# A minibinder for a rubrerythrin diiron-binding domain-containing protein

The target was a rubrerythrin diiron-binding domain-containing protein from Chloroflexota, possibly a single domain of it.

Target sequence: MSSDLERASAILDKAIETEQEGLKVYEEATAKVKDPEAKEIFEILARAERGHIKMIEEVKAGDTAVYSKHEWKGNFKTEITQEIEKIGRLVLPEVANKAVDATALEAIDIGIKLEKVSIEFYTNAREQISEIGAGNLFGMLISAERTHLFFLEMKRDSMVYGT

Starting binder sequence: MSLEELKKLIIEFIEKLAKYADEEAIKLLKKYKEQIKEAKNAKQAIDVFLDILRDIELSEEAKAEARAIMQKLIAAKRKEQQ

Computed backbone of the complex, before any changes:
Amino acid sequence: MSSDLERASAILDKAIETEQEGLKVYEEATAKVKDPEAKEIFEILARAERGHIKMIEEVKAGDTAVYSKHEWKGNFKTEITQEIEKIGRLVLPEVANKAVDATALEAIDIGIKLEKVSIEFYTNAREQISEIGAGNLFGMLISAERTHLFFLEMKRDSMVYGT
Amino acid sequence: MSLEELKKLIIEFIEKLAKYADEEAIKLLKKYKEQIKEAKNAKQAIDVFLDILRDIELSEEAKAEARAIMQKLIAAKRKEQQ
């Protein structure tokens, strides 16, 4: 087996591990957190992480045709847009000055750190991988994780500053 | 804040991003600027703004500005639904 093939397989395995770590955090947050808006955000993020794992597994299995285009469109973009719109409703408070849920804030801070780590990992992984489909997948994952980070930071601000 | 005021704010934001953007990002930002001009409601403006957040890497300062703009867009969308 060539070193390039071994490197690609190792990168894809690490990508799955990274998404599984995030999934575990979001599932645990869903169980612990009392704030219903934060709980729903974590449920949406956990679902997104499961979708990411499936996509990485497809590329690992050689199902790369969908991801080999220069600009990826279709169900992935539509699903992310719908999830982001749901999160957007949940980060804009309808009742001012709620008491801060310390467990939710802690979980949000952990999620922010994990999303930043994921963005850095996928950015570096794209530089090391030559297969076009996997490269495009990592680009799409970077975009998804940046959006997750944006809304986690927006939710954090609403909890701390009461917008 | 009216939709037209929000669209103006977003266009100004896009122009700030373009100052530091590479050639590919400038092409995207020009496209998104035209799409904002054509937006007829807050939902359409949100859809374009989400494309910017997805495709354009933002500095920490730009992220803070983007969050404030998104809050205004979401509020405007709720008002349109009343």
């Amino acid at each position: 087996m060539s070193s390039d093939l071994e490197r690609a397989s190792a990168i894809l395995d690490k990508a799955i591990e990274t998404e599984q770590e995030g999934l575990k955090v979001y599932e645990e947050a869903t169980a612990k957190v009392k704030d219903p808006e934060a709980k729903e955000i974590f449920e949406i993020l956990a679902r997104a992480e499961r979708g990411h794992i499936k996509m990485i597994e497809e590329v690992k299995a050689g199902d790369t045709a969908v991801y080999s285009k220069h600009e990826w469109k279709g169900n992935f973009k539509t699903e992310i847009t719908q999830e982001i719109e749901k999160i957007g409703r949940l980060v804009l408070p309808e009742v001012a000055n709620k008491a801060v849920d310390a467990t939710a804030l802690e979980a949000i801070d952990i999620g922010i750190k994990l999303e930043k780590v994921s963005i850095e990992f996928y950015t570096n992984a794209r530089e090391q991988i030559s297969e076009i489909g996997a490269g495009n997948l990592f680009g799409m994952l970077i975009s998804a994780e940046r959006t997750h980070l944006f809304f986690l930071e927006m939710k954090r601000d609403s909890m701390v500053y009461g917008t | 804040m009216s939709l037209e005021e929000l669209k103006k704010l977003i266009i100004e934001f896009i122009e700030k991003l373009a100052k530091y953007a590479d050639e590919e990002a400038i092409k995207l930002l020009k496209k998104y600027k035209e799409q904002i001009k054509e937006a007829k409601n807050a939902k359409q403006a949100i859809d374009v703004f989400l494309d910017i957040l997805r495709d354009i890497e933002l500095s920490e300062e730009a992220k803070a500005e983007a969050r404030a703009i998104m809050q205004k867009l979401i509020a405007a969308k709720r008002k349109e639904q009343q």

Every structure here was modeled, and every verdict on binding is a prediction drawn from those models, with nothing measured.

## Candidate 1: E57K

The first mutation reversed the charge of E57, in a loop of the binder. The starting design could not be placed reliably on the target, so this glutamate had no known partners.

The candidate came out behind the start in the prediction. Its placement was also uncertain, leaving no contacts to explain the result. The starting design remained the parent sequence, the best so far and the one to be mutated next.

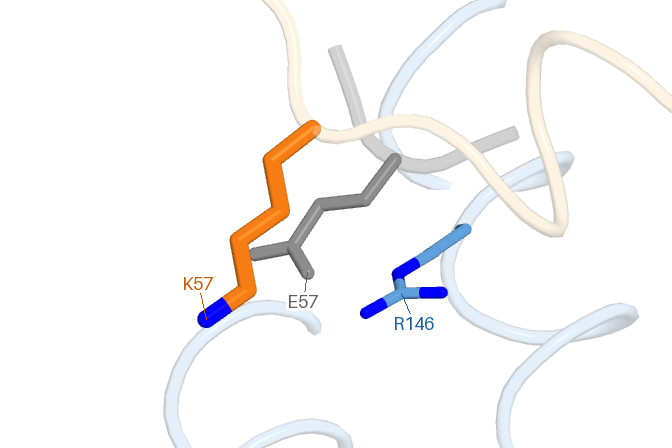
E57K near the target's R146, with the old side chain in gray, the new one in orange and the target in blue. The close-ups each come from a single predicted structure, whose polar contacts are dashed; the discussion ignores those that don't recur across predictions.

## Candidate 2: R54Q and K77E

R54Q removed a positive charge from the binder's helix 3, and K77E reversed one in helix 4. Neither original residue had contacts that could be trusted.

In the prediction, the pair came out far ahead and became the parent sequence. The binder now had a defined position, with Q54 making backbone hydrogen bonds to the target's S143 and R146, while E77 found no lasting partner. Removing an arginine near the target's R146 may have relieved repulsion or crowding, but the two mutations were never separated, so neither could claim the gain.

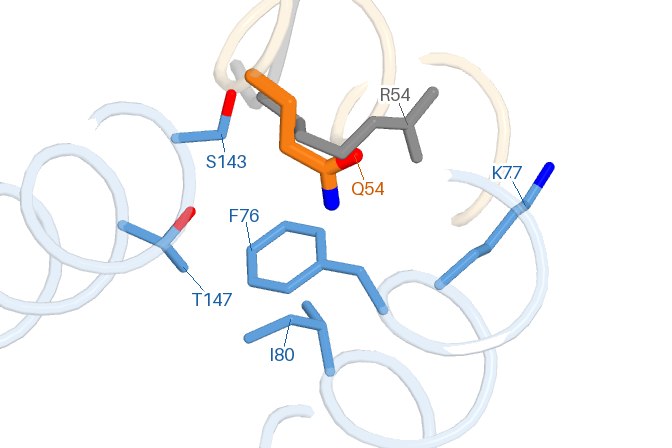
R54Q among the target's F76, K77, I80, S143 and T147.

## Candidate 3: L53F

The binder's L53, in helix 3, rested against the target's F150. This mutation exchanged its branched aliphatic side chain for an aromatic ring.

The prediction put the candidate behind the parent sequence. F53 still lay against F150 and gained no other partner. The contacts did not explain the loss, although a larger, stiffer side chain may have fitted the space less well.

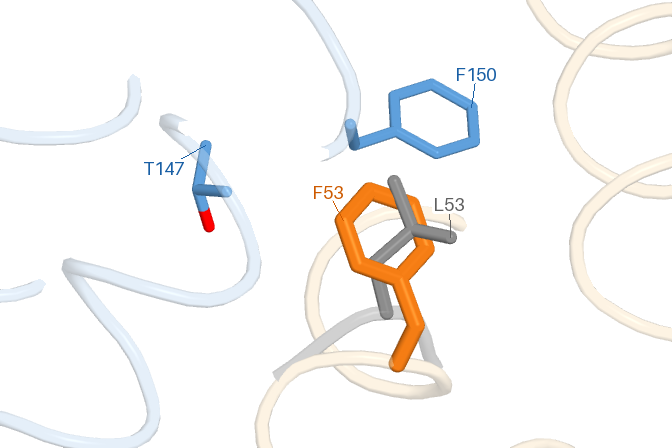
L53F beside the target's T147 and F150.

## Candidate 4: R67I

In helix 4, the binder's R67 lay along the target's F150, E153 and M154 and formed salt bridges with E153 and D157. Isoleucine offered a shorter, purely hydrophobic replacement.

This candidate fell behind in the prediction. I67 kept the packing but could make neither salt bridge. Elsewhere, the binder's Q54 lost its bond to the target's S143, and the binder's M70 lost touch with the target's F151. Arginine probably suited this site because its hydrocarbon stem could cover nonpolar surface while its charged tip reached the acids.

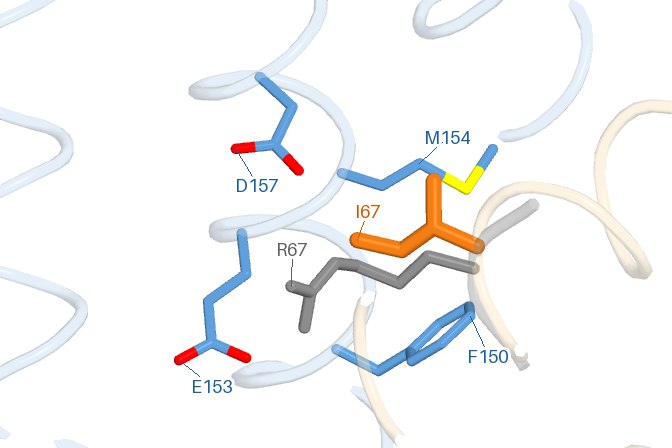
R67I with the target's F150, E153, M154 and D157.

## Candidate 5: Q71R

One turn farther along helix 4, the binder's Q71 sat against the target's L92 and M154. The mutation lengthened the side chain and added a positive charge.

Q71R came out ahead in the prediction and was carried forward. R71 only grazed the target's L92, M154, D157 and T163, so no firm new contact accounted for the gain. A positive charge near D157 and the end of the target chain may have been favorable.

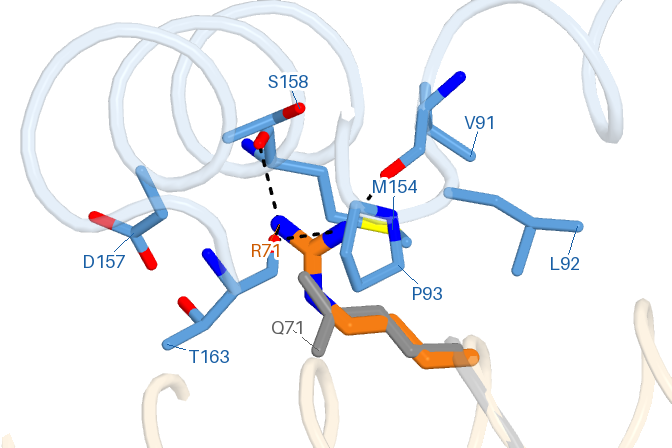
Q71R surrounded by target residues including L92, M154, D157 and T163.

## Candidate 6: K63R

The binder's K63, also in helix 4, formed a salt bridge with the target's E153. Arginine preserved the charge but spread it over a broader, flat group.

The prediction placed this candidate ahead, making it the new parent sequence. R63 kept the bridge and added packing against the target's L149 and E153. It also came close to the like charge of the target's K116, which gained a salt bridge to the binder's E60. The extra packing and the second charge pair plausibly outweighed that repulsion.

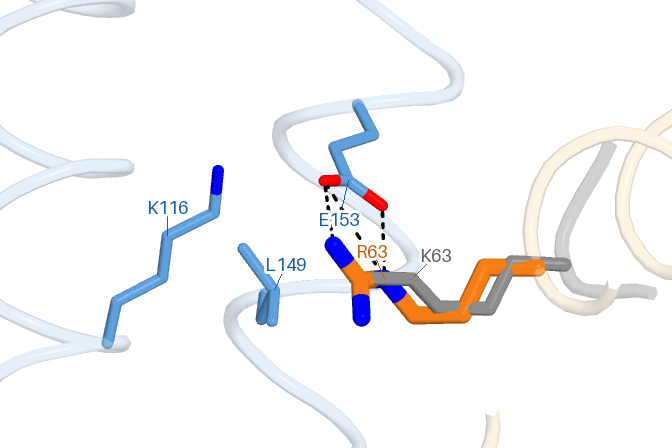
K63R with the target's K116, L149 and E153.

## Candidate 7: R67V

Here a small, branched valine replaced the binder's R67, which had bridged the target's E153 and D157 while covering F150 and M154.

The candidate landed far behind in the prediction. V67 touched the target's F150, M154 and D157, but both salt bridges were gone. The binder's R78 gained a hydrogen bond to the target's R89 backbone and a salt bridge to E94, evidently without making up the loss. As with isoleucine, hydrophobic contact alone seemed insufficient at position 67.

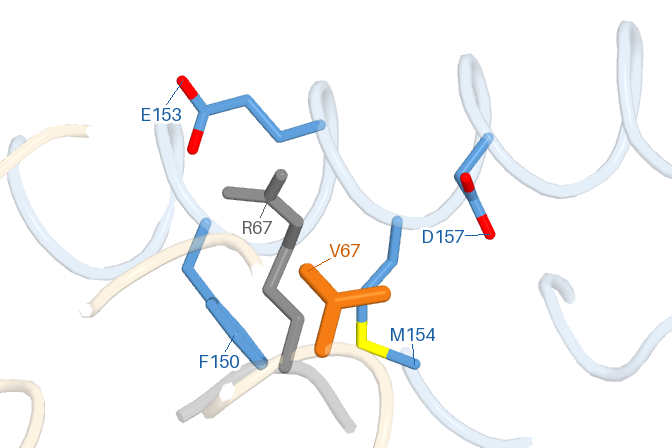
R67V facing the target's F150, E153, M154 and D157.

## Candidate 8: A18K

The binder's A18, in helix 1, had no regular contact with the target. It was changed to a long, charged lysine.

The two designs came out about level in the prediction, and the parent sequence was kept. K18 made no lasting contact either, though the binder's R71 gained a hydrogen bond to the backbone of the target's T163. Position 18 probably lay too far from the interface to matter much.

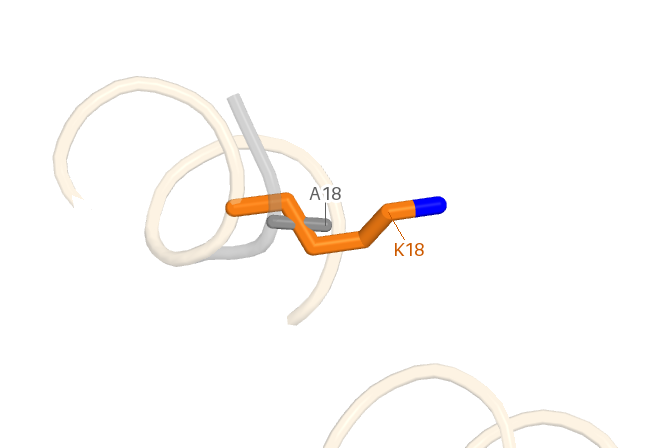
A18K, with no target residue near enough to be drawn.

## Candidate 9: L53Y and R78I

Tyrosine replaced the binder's L53, which touched the target's F150. Isoleucine replaced R78 in helix 4, which lay against the target's L92 and hydrogen-bonded to its backbone.

Together they came out behind in the prediction. Y53 touched the target's R146 and F150 and hydrogen-bonded to E153, whereas I78 merely brushed G88 and L92. The binder's D47 gained contact with the target's K77, but the binder's A66 and M70 lost contact with F150 and M154, respectively. Either the bulky ring or the missing arginine hydrogen bond could have been responsible.

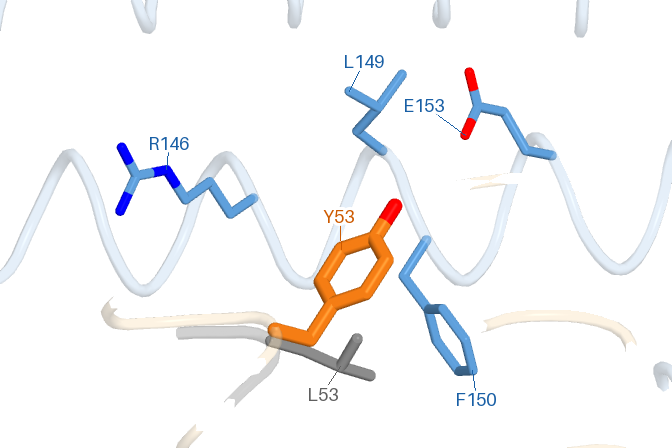
L53Y with the target's R146, L149, F150 and E153.

## Candidate 10: Q54N

In the parent sequence, the binder's Q54 touched the target's S143 and made a backbone hydrogen bond to R146. Asparagine kept the amide but shortened its reach by one carbon.

The shorter version trailed in the prediction. N54 retained both contacts, added a backbone hydrogen bond to S143 and hydrogen-bonded to the target's T147. These contacts did not explain the result: more hydrogen bonds in a model need not mean stronger predicted binding.

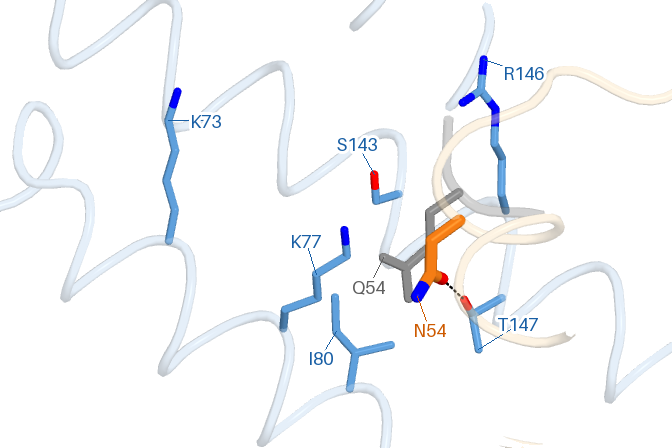
Q54N among target residues including S143, R146 and T147.

## Candidate 11: L53K

This mutation put a flexible, charged lysine in place of the binder's L53, the leucine next to the target's F150.

It came out behind the parent sequence in the prediction. K53 touched the target's F150 and T147 and hydrogen-bonded to the latter, while the binder's E77 gained a salt bridge to the target's R89. Holding a charge against a largely nonpolar patch may have cost more than those additions returned.

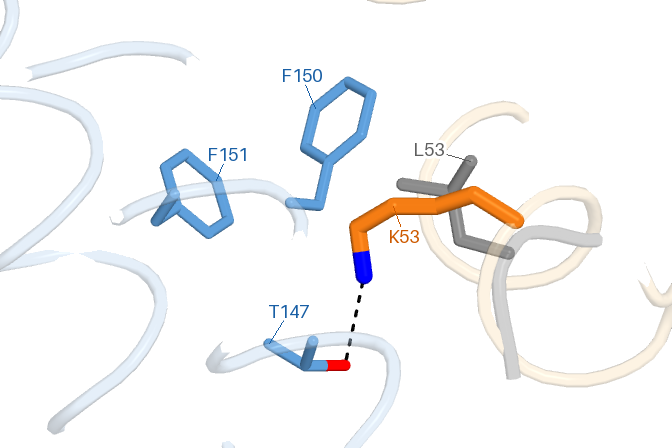
L53K beside the target's T147, F150 and F151.

## Candidate 12: L50A and L53V

Two leucines in the binder's helix 3 were made smaller. L50 had nestled against the target's I80 and F151, and L53 against F150.

The prediction showed essentially a tie, so the parent sequence stayed. A50 touched the target's I84 instead, and V53 still met F150. The binder's R71 and R78 gained hydrogen bonds to the backbones of the target's T163 and R89, respectively. These positions appeared to tolerate smaller nonpolar residues, at least as a pair, though the new bonds may have masked a cost.

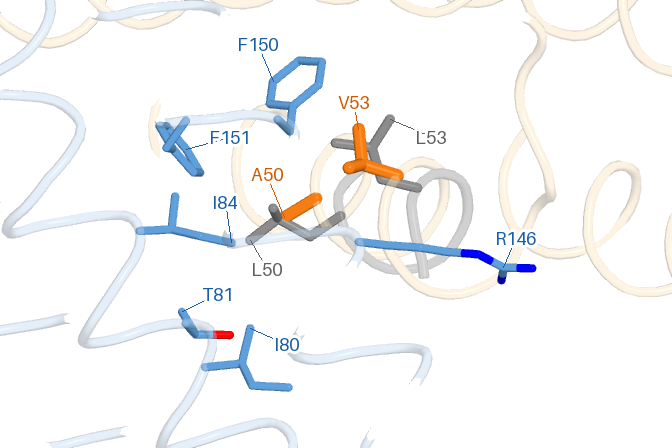
L50A and L53V with target residues including I80, I84, F150 and F151.

## Candidate 13: A66F and R67K

In the binder's helix 4, A66 touched the target's F150, and R67 combined packing with salt bridges to E153 and D157. The mutations enlarged the first and shortened the second while keeping its charge.

This pair finished far behind in the prediction. F66 still met F150, and K67 kept F150, M154 and the D157 bridge but lost E153. The binder's E60 also lost its bridge to the target's K116, and the binder's M70 left M154. Crowding by the ring, lysine's inability to span both acids, or both may have disturbed the helix's fit.

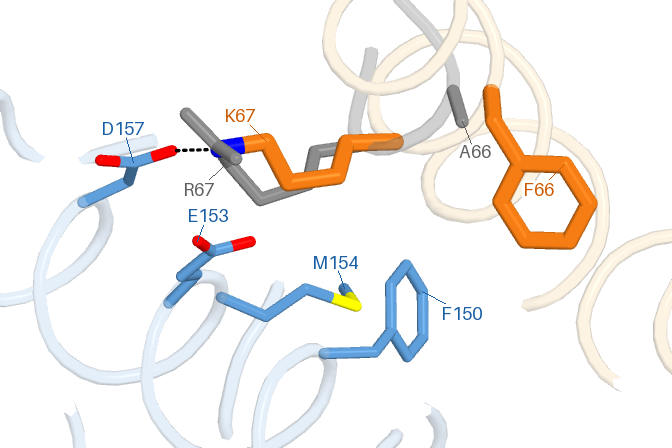
A66F and R67K with the target's F150, E153, M154 and D157.

## Candidate 14: D55Y and E60F

Aromatic residues replaced two of the binder's acids. D55 in helix 3 had formed a salt bridge with the target's K73, and E60 in helix 4 with K116.

The prediction left this candidate far behind, and the binder shifted on the target. Y55 made only glancing contact with the target's S143 and R146, and F60 had no consistent partner. The two charge pairs had probably helped hold the binder in position, though their separate contributions were unknown.

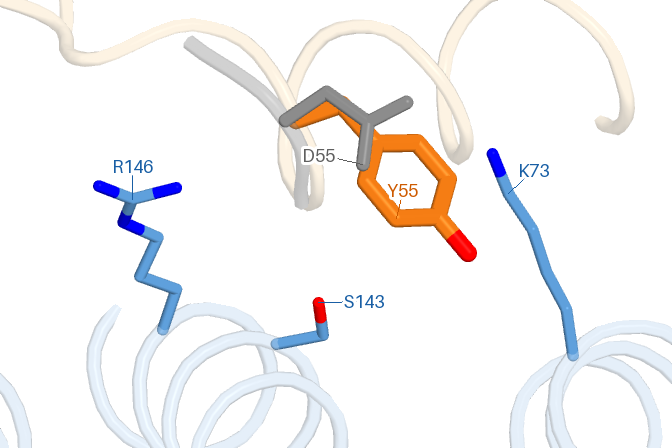
D55Y near the target's K73, S143 and R146.

## Candidate 15: Q54R and R63Q

Q54R restored the binder's original arginine where glutamine had met the target's S143 and R146. R63Q neutralized the binder residue that had touched the target's L149 and bridged E153.

The combination came out far behind in the prediction. R54 touched the target's K77 and I80 and hydrogen-bonded with T81 and S143, but its charge sat close to that of K77. Q63 only skimmed L149 and F150. The binder's D51 and E60 lost their bridges to the target's K77 and K116, although the binder's E57 gained one to R146. Repulsion at position 54 and the lost bridge at 63 were both plausible causes.

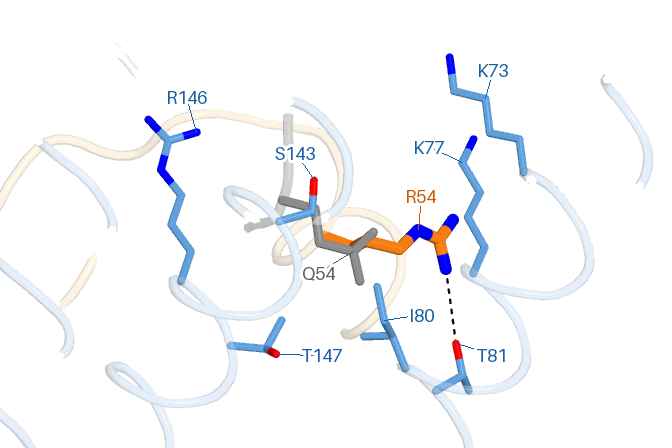
Q54R among target residues including K77, I80, T81 and S143.

## Candidate 16: L28D and D51N

L28D placed an acid in the binder's helix 2, where leucine had made no sustained contact with the target. D51N neutralized a helix 3 aspartate that had formed a salt bridge with the target's K77.

The pair moved ahead in the prediction and was kept. D28 formed a salt bridge with the target's K73, N51 lightly touched G74, and the binder's R71 gained a hydrogen bond to the target's T163 backbone. Trading one salt bridge for another may have improved the fit along this target loop, but neither mutation was tested alone.

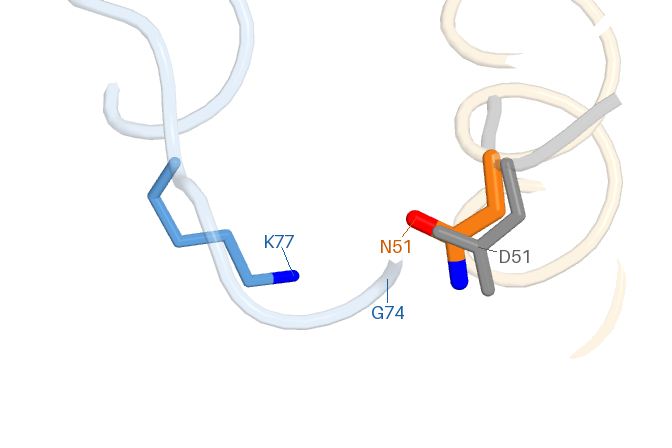
D51N beside the target's G74 and K77.

## The resulting design

Candidate 16 was the best overall, carrying L28D, D51N, R54Q, K63R, Q71R and K77E. It came out far ahead of the start in the prediction, with a confidently modeled interface.

Final binder sequence: MSLEELKKLIIEFIEKLAKYADEEAIKDLKKYKEQIKEAKNAKQAIDVFLNILQDIELSEEARAEARAIMRKLIAAERKEQQ

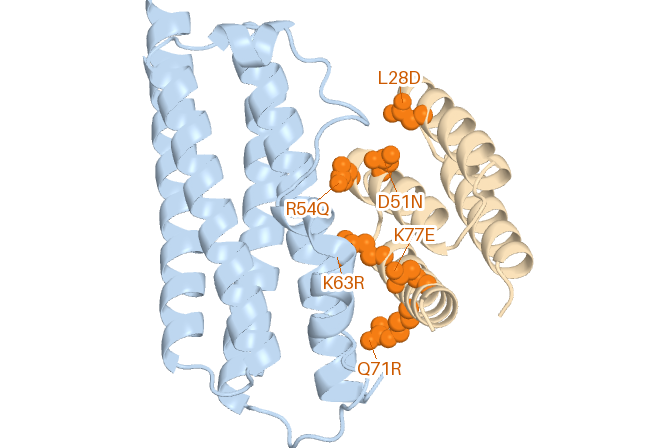
The final complex, with the target in pale blue, the binder in pale orange and side chains that differ from the start as orange spheres.

## What the predictions favored for this target

The predictions favored nonpolar cover for the target's F150, F151 and M154, supplied by the binder's L50, L53, A66 and M70. Modest aliphatic side chains suited position 53. Every candidate with an aromatic residue or lysine there fell behind, as did the one with phenylalanine at 66.

Beside that patch, the target's E153 and D157 called for long, positive side chains. The binder's R67 reached both, and every candidate that replaced it lost ground, while arginine beat lysine at 63. Toward the target's L92 and T163, the binder's R71 and R78 supplied packing and hydrogen bonds to exposed backbone, with I74 also touching L92.

The target's lysines were best met by acids: the binder's E24 and D28 at K73, and E60 at K116. Near the target's S143, R146 and T147, the predictions preferred a neutral glutamine at binder position 54 to the shorter asparagine, and designs with arginine there fared poorly. The changes to avoid were those that gave up the charge pairs of helix 4 or added bulk against F150, even when new contacts appeared elsewhere.